# Mutating an antibody Fv against a DUF6477 family protein

Target, a DUF6477 family protein from Planktomarina: MRHIELRLNTLKRPKLMLEAARNGLASYDPSRHLPGLLGGSLHRSKTGQLDCLLDIEETYNRLRKEKRAEYSPARHIRYLIAILAEYSSLKKT

Starting Fv: VH: QVQLVQSGAEVKKPGASVKVSCKASGYLFLISDISWVRQAPGQGLEWMGWIDPLYGKTSYNQKLQGRVTMTTDTSTSTAYMELRSLRSDDTAVYYCARETHDLGDAYEYWGQGTLVTVSS VL: DIVMTQSPDSLAVSLGERATINCKSSQSLYSSSRGRNYLTWYQQKPGQPPKLLIYWASTRASGVPDRFSGSGSGTDFTLTISSLQAEDVAVYYCQSTRSSAYTFGQGTKLEIK

Predicted starting complex, target first:
Amino acid sequence: MRHIELRLNTLKRPKLMLEAARNGLASYDPSRHLPGLLGGSLHRSKTGQLDCLLDIEETYNRLRKEKRAEYSPARHIRYLIAILAEYSSLKKT
Amino acid sequence: QVQLVQSGAEVKKPGASVKVSCKASGYLFLISDISWVRQAPGQGLEWMGWIDPLYGKTSYNQKLQGRVTMTTDTSTSTAYMELRSLRSDDTAVYYCARETHDLGDAYEYWGQGTLVTVSS
Amino acid sequence: DIVMTQSPDSLAVSLGERATINCKSSQSLYSSSRGRNYLTWYQQKPGQPPKLLIYWASTRASGVPDRFSGSGSGTDFTLTISSLQAEDVAVYYCQSTRSSAYTFGQGTKLEIK
Repeated sequence: MRHIELRLNTLKRPKLMLEAARNGLASYDPSRHLPGLLGGSLHRSKTGQLDCLLDIEETYNRLRKEKRAEYSPARHIRYLIAILAEYSSLKKT
Repeated sequence: QVQLVQSGAEVKKPGASVKVSCKASGYLFLISDISWVRQAPGQGLEWMGWIDPLYGKTSYNQKLQGRVTMTTDTSTSTAYMELRSLRSDDTAVYYCARETHDLGDAYEYWGQGTLVTVSS
Repeated sequence: DIVMTQSPDSLAVSLGERATINCKSSQSLYSSSRGRNYLTWYQQKPGQPPKLLIYWASTRASGVPDRFSGSGSGTDFTLTISSLQAEDVAVYYCQSTRSSAYTFGQGTKLEIK
């Protein structure tokens, strides 16, 4: 938990992107969406799942900053949505 | 470096409303709840409520429910507390504080405080 | 709502002596899922915001001197200052965050005798 919180608190992303992620929470369903985002990592602990999501999101952020052609803003935002939702869920347990 | 910077002191008349702002920086605004705490002159700390900026969920002190509204603006990383139908015993310093989940929702970081004076 | 009651309301202690402040809750602050108590101690000096001292009943916050310690579980908690220093003159508050409505104790004023 402390490790995840530290990673999240160093997360620096454009405010419009974070707003888009926050707005996407209403449509987020972990049972439907999380398998596609995590793949094989779906069987890990909640903390392990969050570490995986953060690793993948970090890759998307690097692609964004480097202006790479393969960068997908929609996929990046989906990972941010999942990270915010799953962390909030972990806090409530 | 986590920082919470509040709006300036206010003087209000009974029956008016006040809205205090708390601008957060140095952390991801969406992942930590913000509490509001007030302290009347010479008195103890009184918890007013908290807001979850991710979902907008709130919890209010029942003694203040009906008069208090807490909101956030995620585009500016700012929390707001509005207190309506002010009375003289609402004169206090109003603080915002960031909750840290791993510390048991303790307040590691506080705003500098905002003096609200309610007088005729 | 959980009621938090501190004792004493004020305390005068000689420099270098032990100061003890008690906090009692109307309901248990223990969480079986966390294995911890949702009890926090703050120090407040005049004109300043409160400062976090102890969280989870017994864990010192970063930068807090070793002379501060917290103990207790369930409904009975204690803040101890093992050797009082001049800069420890302040008001001390306990707080419950065990439920969705948080509650402070009324405070304990600590002075030099």

The site is mostly helical. It combines hydrophobic residues (Leu8, Leu18, Leu25, Leu84, Tyr87) with charged ones, including Arg2, Glu5, Glu19, Arg22, Lys91 and Lys92. All structures and binding outcomes here are computed, and none is measured.

Binder residues carry H: for the heavy chain or L: for the light chain, and target residues have no prefix. Numbering is sequential along each chain.

## The loops around the site

What happens when two CDR-H3 acids change length, in H:D102E and H:E108D?

Result: Computed binding falls sharply. In the starting design, H:Asp102 rests against Arg2 but lies near the like-charged Glu5, while H:Glu108 has no stable target contact. Glutamate at H:102 keeps that negative charge, but the design cannot be placed reliably on the target, so the cause is unclear.

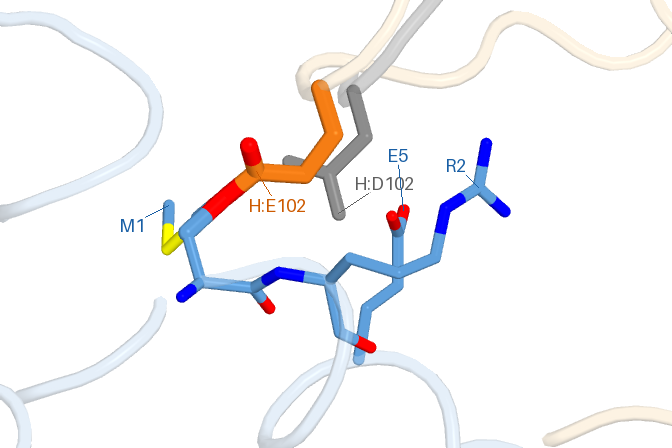
H:D102E beside Met1, Arg2 and Glu5, with the old side chain gray, the new one orange and target residues blue. Dashes in these pictures mark polar contacts in a single prediction; the description keeps to bonds found in a majority of the models.

How does H:L54S fare together with L:R34K?

Result: The calculation strongly disfavors the pair. H:Leu54 in CDR-H2 lies against Leu25 and Leu84, and L:Arg34 in CDR-L1 hydrogen-bonds to the backbone of Lys91 and Thr93. The mutant has no dependable binding mode. Serine offers less hydrophobic surface and lysine fewer hydrogen-bond donors, so either could be responsible.

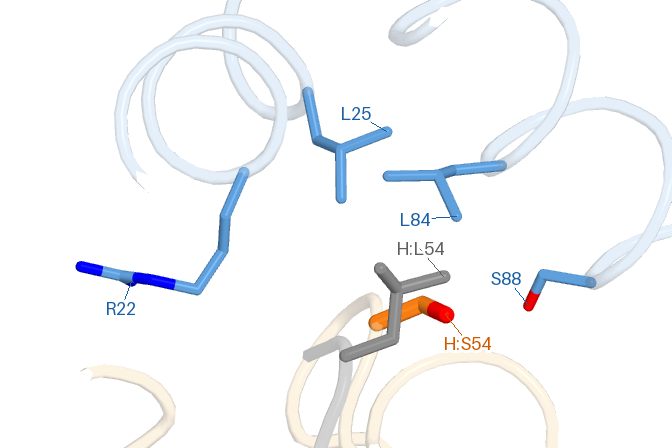
H:L54S near Arg22, Leu25, Leu84 and Ser88.

What does H:I31T do in CDR-H1?

Result: It sends computed binding far down. H:Ile31 nestles against Leu8 and Tyr87 and makes a backbone hydrogen bond to Lys91. With threonine, the predicted complex becomes uncertain, probably because a smaller, polar side chain fits these neighbors poorly.

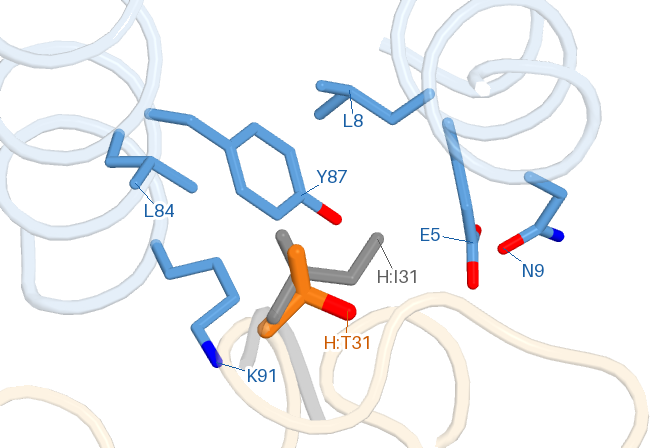
H:I31T with Leu8, Tyr87 and Lys91 among its neighbors.

What about H:P53D with H:D102Q?

Result: This design is heavily disfavored. H:Pro53 makes a backbone hydrogen bond to Arg22, and the mutant's contacts cannot be assigned with confidence. Glutamine removes the charge near Glu5, while losing proline may loosen CDR-H2, but their effects cannot be separated.

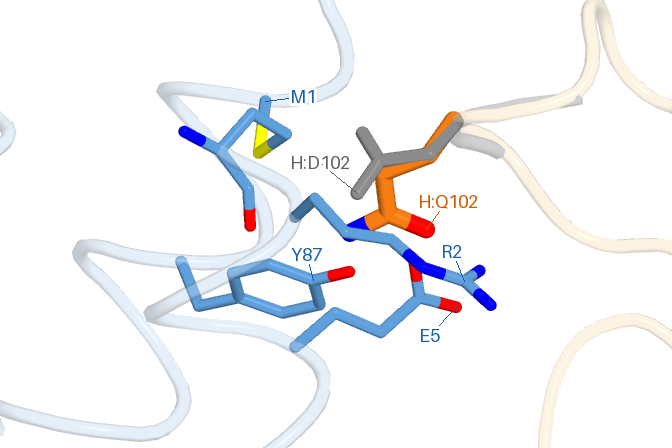
H:D102Q laid onto the earlier design's pose, near Met1, Arg2, Glu5 and Tyr87.

## CDR-H1 and CDR-H3

How do H:L28H and H:L30V affect the design?

Result: Computed binding drops steeply. H:Leu28 touches Leu8 and Leu18, and H:Leu30 touches Arg22 and Leu84. No reliable complex emerges afterward, perhaps because polar histidine and shorter valine cover this surface less well.

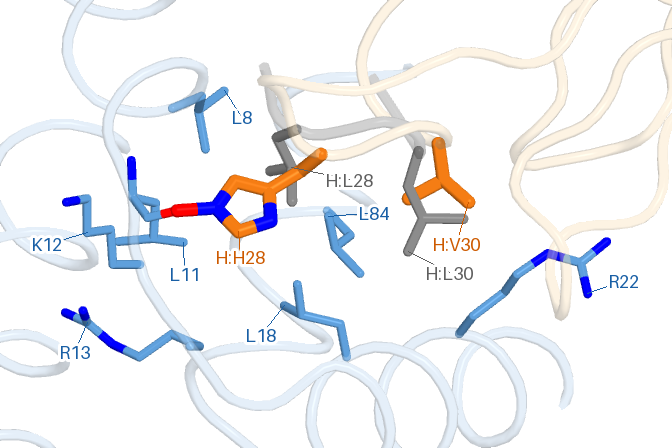
H:L28H and H:L30V near Leu8, Leu18, Arg22 and Leu84.

What follows from H:I31Y plus H:H101L?

Result: The pair is strongly disfavored, and the Fv's position becomes uncertain. Tyrosine may be too bulky for the space beside Leu8 and Tyr87. Leucine also replaces the ring of H:His101, which sits against Met1 and Lys91, so neither mutation can be blamed alone.

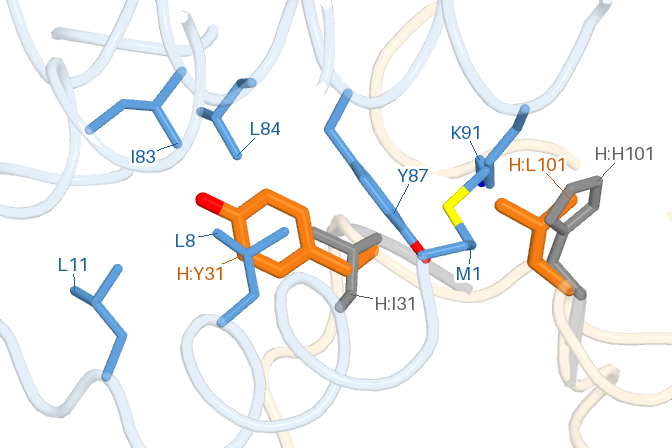
H:I31Y and H:H101L laid onto the earlier design's pose, near Met1, Leu8, Tyr87 and Lys91.

How does H:L28N do on its own?

Result: Computed binding goes down. Asparagine is close to leucine in size but polar, and the design has no trustworthy placement. Leu8 and Leu18 appear to prefer a hydrophobic partner, which also fits the histidine design.

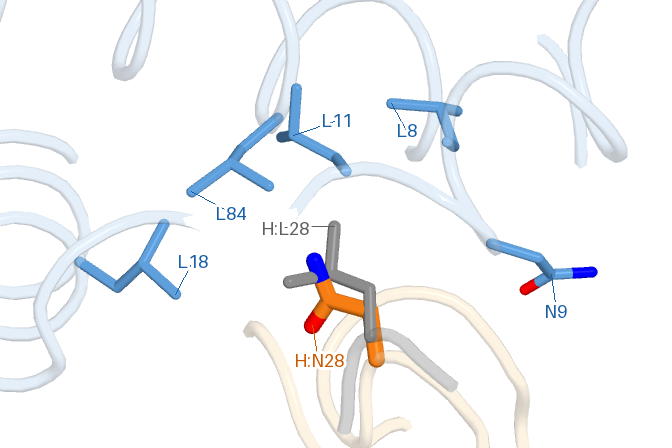
H:L28N near Leu8, Asn9 and Leu18.

What is the effect of H:D102I?

Result: Computed binding goes up, and this replaces the start as the working design. Where aspartate leans only on Arg2, isoleucine touches Met1, Arg2 and Glu5. It probably both relieves repulsion from Glu5 and adds nonpolar contact.

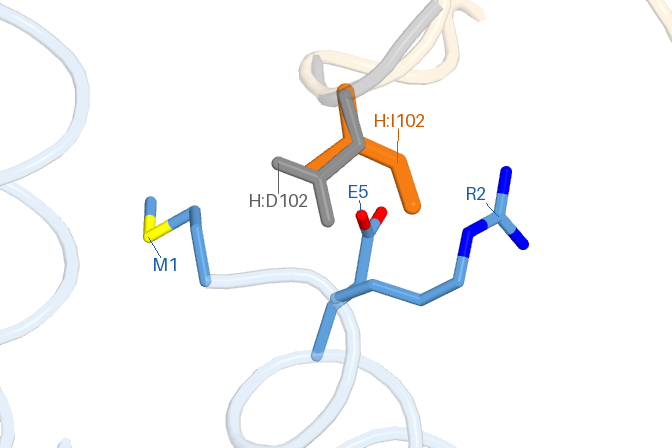
H:D102I beside Met1, Arg2 and Glu5.

## CDR-H1, CDR-H2 and CDR-L1

What happens with H:D33R and H:P53A?

Result: The calculation puts this far below the working design. H:Asp33 only grazes Lys91, but arginine there could bring two positive charges together. Alanine may also relax the backbone that bonds to Arg22. Without a reliable model of the complex, both explanations are tentative.

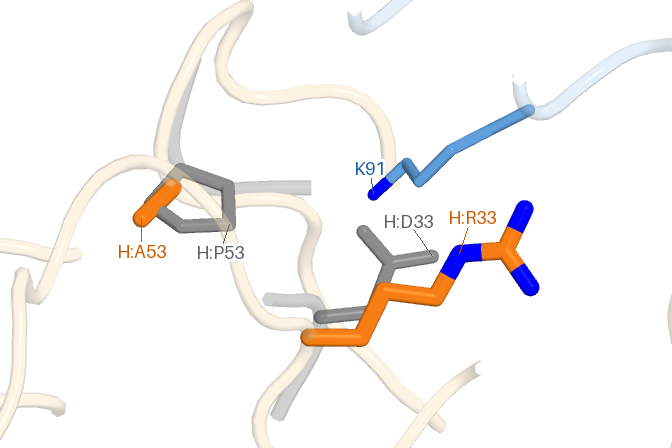
H:P53A and H:D33R, shown with Lys91.

How does the site respond to H:L30Y?

Result: Computed binding falls a long way. In the working design, H:Leu30 rests on Arg22. The larger tyrosine may be hard to accommodate in this background, though the predicted structure is too uncertain to show why.

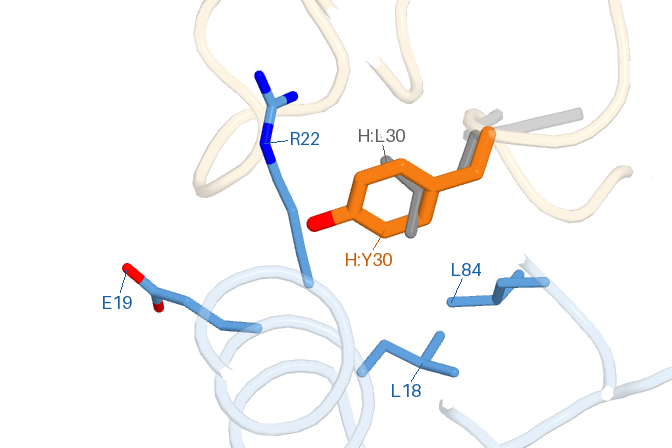
H:L30Y near Leu18, Glu19, Arg22 and Leu84.

What does L:S31K do in CDR-L1?

Result: The calculation favors it, and it joins the working design. Neither serine nor lysine holds a steady contact with the target. Nearby L:Arg34 gains a hydrogen bond to the Leu90 backbone, so the benefit may be indirect.

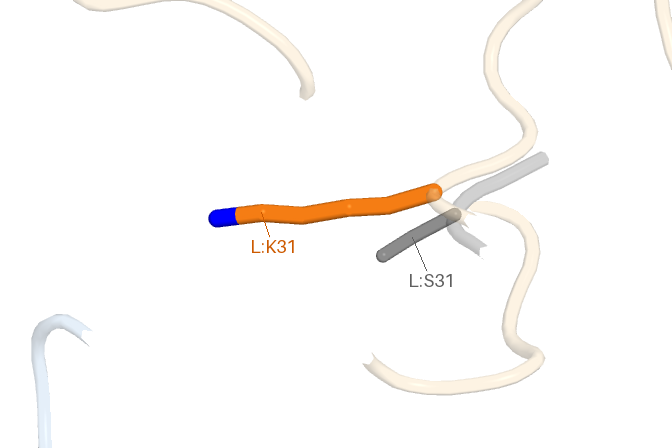
L:S31K, with no target residue close enough to draw.

What comes of lengthening an acid with H:D52E?

Result: Computed binding rises, and the mutation is kept. Aspartate has no lasting target contact, whereas glutamate forms a salt bridge with Lys92, presumably reached through its extra methylene. Elsewhere, H:Tyr27 now touches Asn9, and H:Leu28 gains a backbone hydrogen bond to that residue.

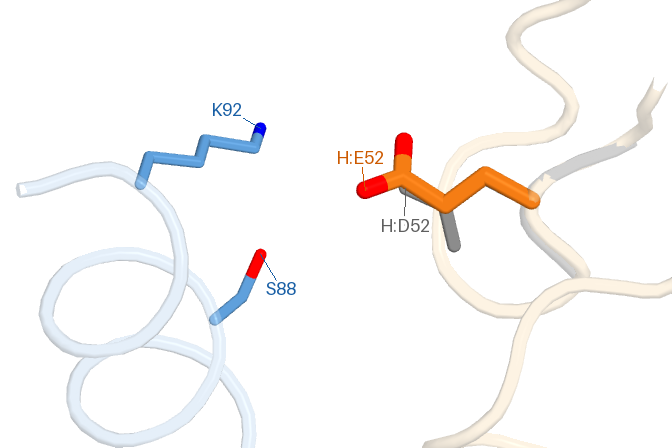
H:D52E near Ser88 and Lys92.

How does H:L30Y fare in this updated working design?

Result: It is again strongly disfavored. Tyrosine reaches Leu18 as well as Arg22, but H:Tyr27 and H:Leu28 lose their contacts with Asn9. Fitting the ring may shift the rest of CDR-H1.

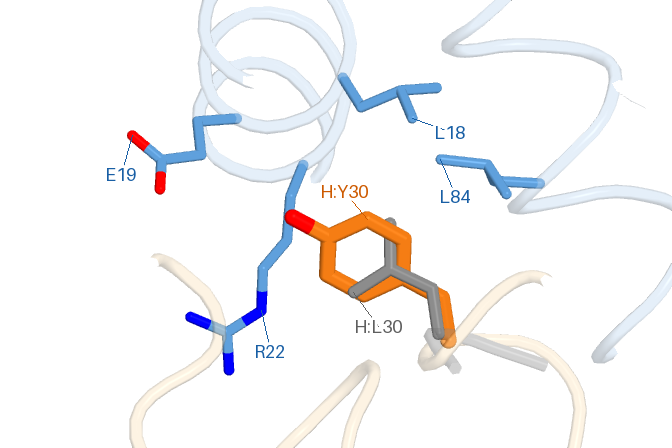
H:L30Y shown with Leu18, Glu19, Arg22 and Leu84.

What about H:Y27R with L:R34N?

Result: Computed binding goes down sharply. Arginine at H:27 still touches Asn9, but L:Asn34 loses the hydrogen bonds to the backbone of Leu90, Lys91 and Thr93, probably because it is too short. H:Leu28 and H:Ile31 also lose their backbone hydrogen bonds. A new salt bridge from H:Asp33 to Lys91 and contact between H:Leu30 and Leu18 do not compensate. Either mutation may contribute to the drop.

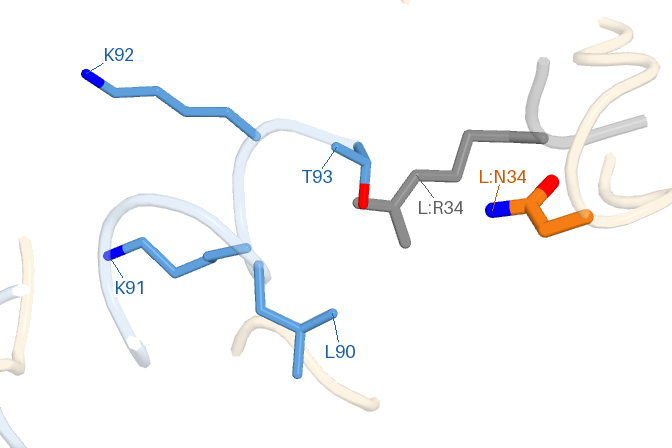
L:R34N near Leu90, Lys91, Lys92 and Thr93.

## The heavy-chain loops

What do H:D33N and H:E108D do together?

Result: The pair is favored, and both enter the working design. H:Asp33's faint contact with Lys91 disappears, and neither acid at H:108 steadily engages the target. The contacts do not explain this gain.

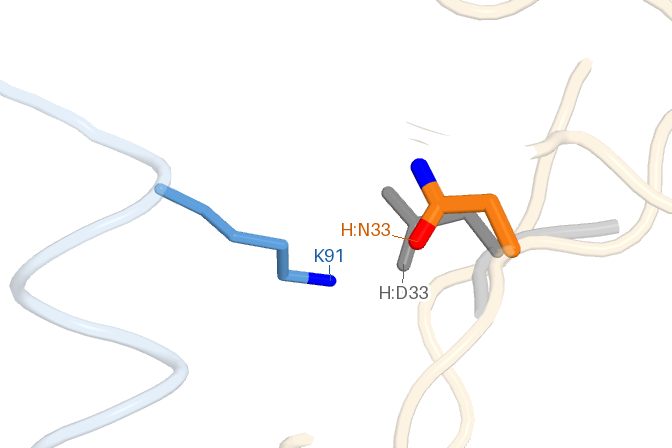
H:D33N shown with Lys91.

What happens when H:L30Y is combined with H:I102Y?

Result: Computed binding goes up, and both are carried forward. H:Tyr30 extends beyond Arg22 to Leu18 and Glu19, and hydrogen-bonds to Glu19. H:Tyr102 keeps Arg2 and Glu5, trades Met1 for Leu6 and makes a backbone hydrogen bond to Glu5. Further backbone bonds link H:Thr74 to Lys15 and H:His101 to Glu5.

Unlike in the previous H:L30Y design, the ring engages Glu19 and the Asn9 contacts survive. That difference could stem from H:I102Y or from the mutations kept in between, so neither tyrosine earns sole credit.

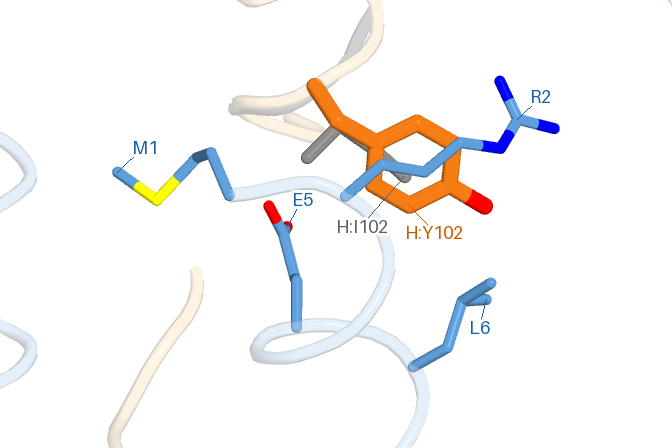
H:I102Y beside Met1, Arg2, Glu5 and Leu6.

How do H:P53E and H:L54I fare in CDR-H2?

Result: The calculation strongly disfavors them. Isoleucine retains leucine's contacts with Leu25 and Leu84, both new residues make backbone hydrogen bonds to Arg22, and H:Ile31 reaches Asn9. However, H:Glu52 loses its salt bridge, H:Leu28 its bond to Asn9 and H:Tyr30 its packing against Glu19. A reshaped loop may be moving the wider interface.

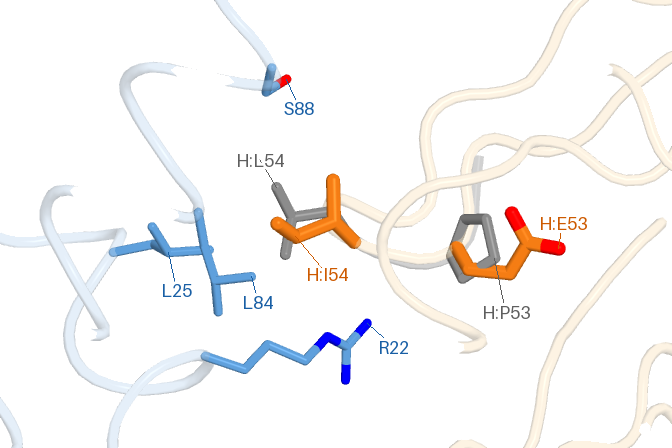
H:L54I and H:P53E near Arg22, Leu25, Leu84 and Ser88.

## The whole interface

The best design carries H:L30Y, H:D33N, H:D52E, H:D102Y, H:E108D and L:S31K. Its computed binding is far above that of the start, and its interface is predicted with confidence.

Final Fv: VH: QVQLVQSGAEVKKPGASVKVSCKASGYLFYISNISWVRQAPGQGLEWMGWIEPLYGKTSYNQKLQGRVTMTTDTSTSTAYMELRSLRSDDTAVYYCARETHYLGDAYDYWGQGTLVTVSS VL: DIVMTQSPDSLAVSLGERATINCKSSQSLYKSSRGRNYLTWYQQKPGQPPKLLIYWASTRASGVPDRFSGSGSGTDFTLTISSLQAEDVAVYYCQSTRSSAYTFGQGTKLEIK

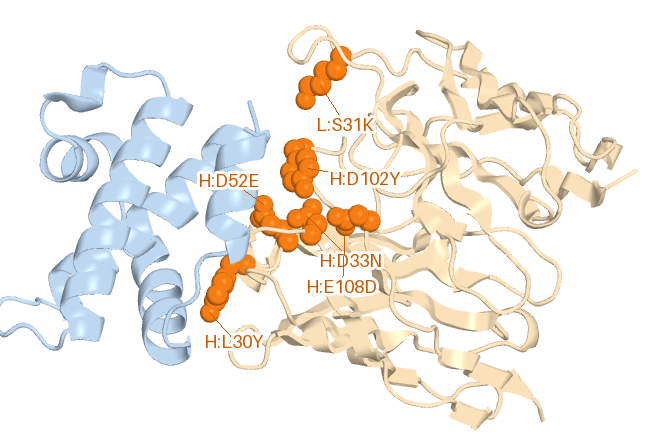
The final complex, with the target pale blue, the binder pale orange and side chains that differ from the start as orange spheres.

What does this target want from a binder?

The predictions favor a hydrophobic center: H:Leu28 against Leu8 and Leu18, H:Ile31 against Leu8 and Tyr87, and H:Leu54 with H:Tyr55 against Leu25. Around it, they favor glutamate at H:52 to reach Lys92, and isoleucine or tyrosine at H:102 beside Arg2 and Glu5. The best design also retains H:His101 and L:Arg34 at Lys91, and framework residues H:Thr74 and H:Ser77 at Lys15.

The calculations argue against small polar side chains at H:28 or H:31 and an acid at H:102. Replacing H:Pro53, H:Leu54 or L:Arg34 also looks risky, although that evidence comes only from paired mutations. Tyrosine at H:30 depends on context: it is disfavored as a single mutation and favored only in the design that also carries H:Tyr102, H:Asn33 and H:Asp108.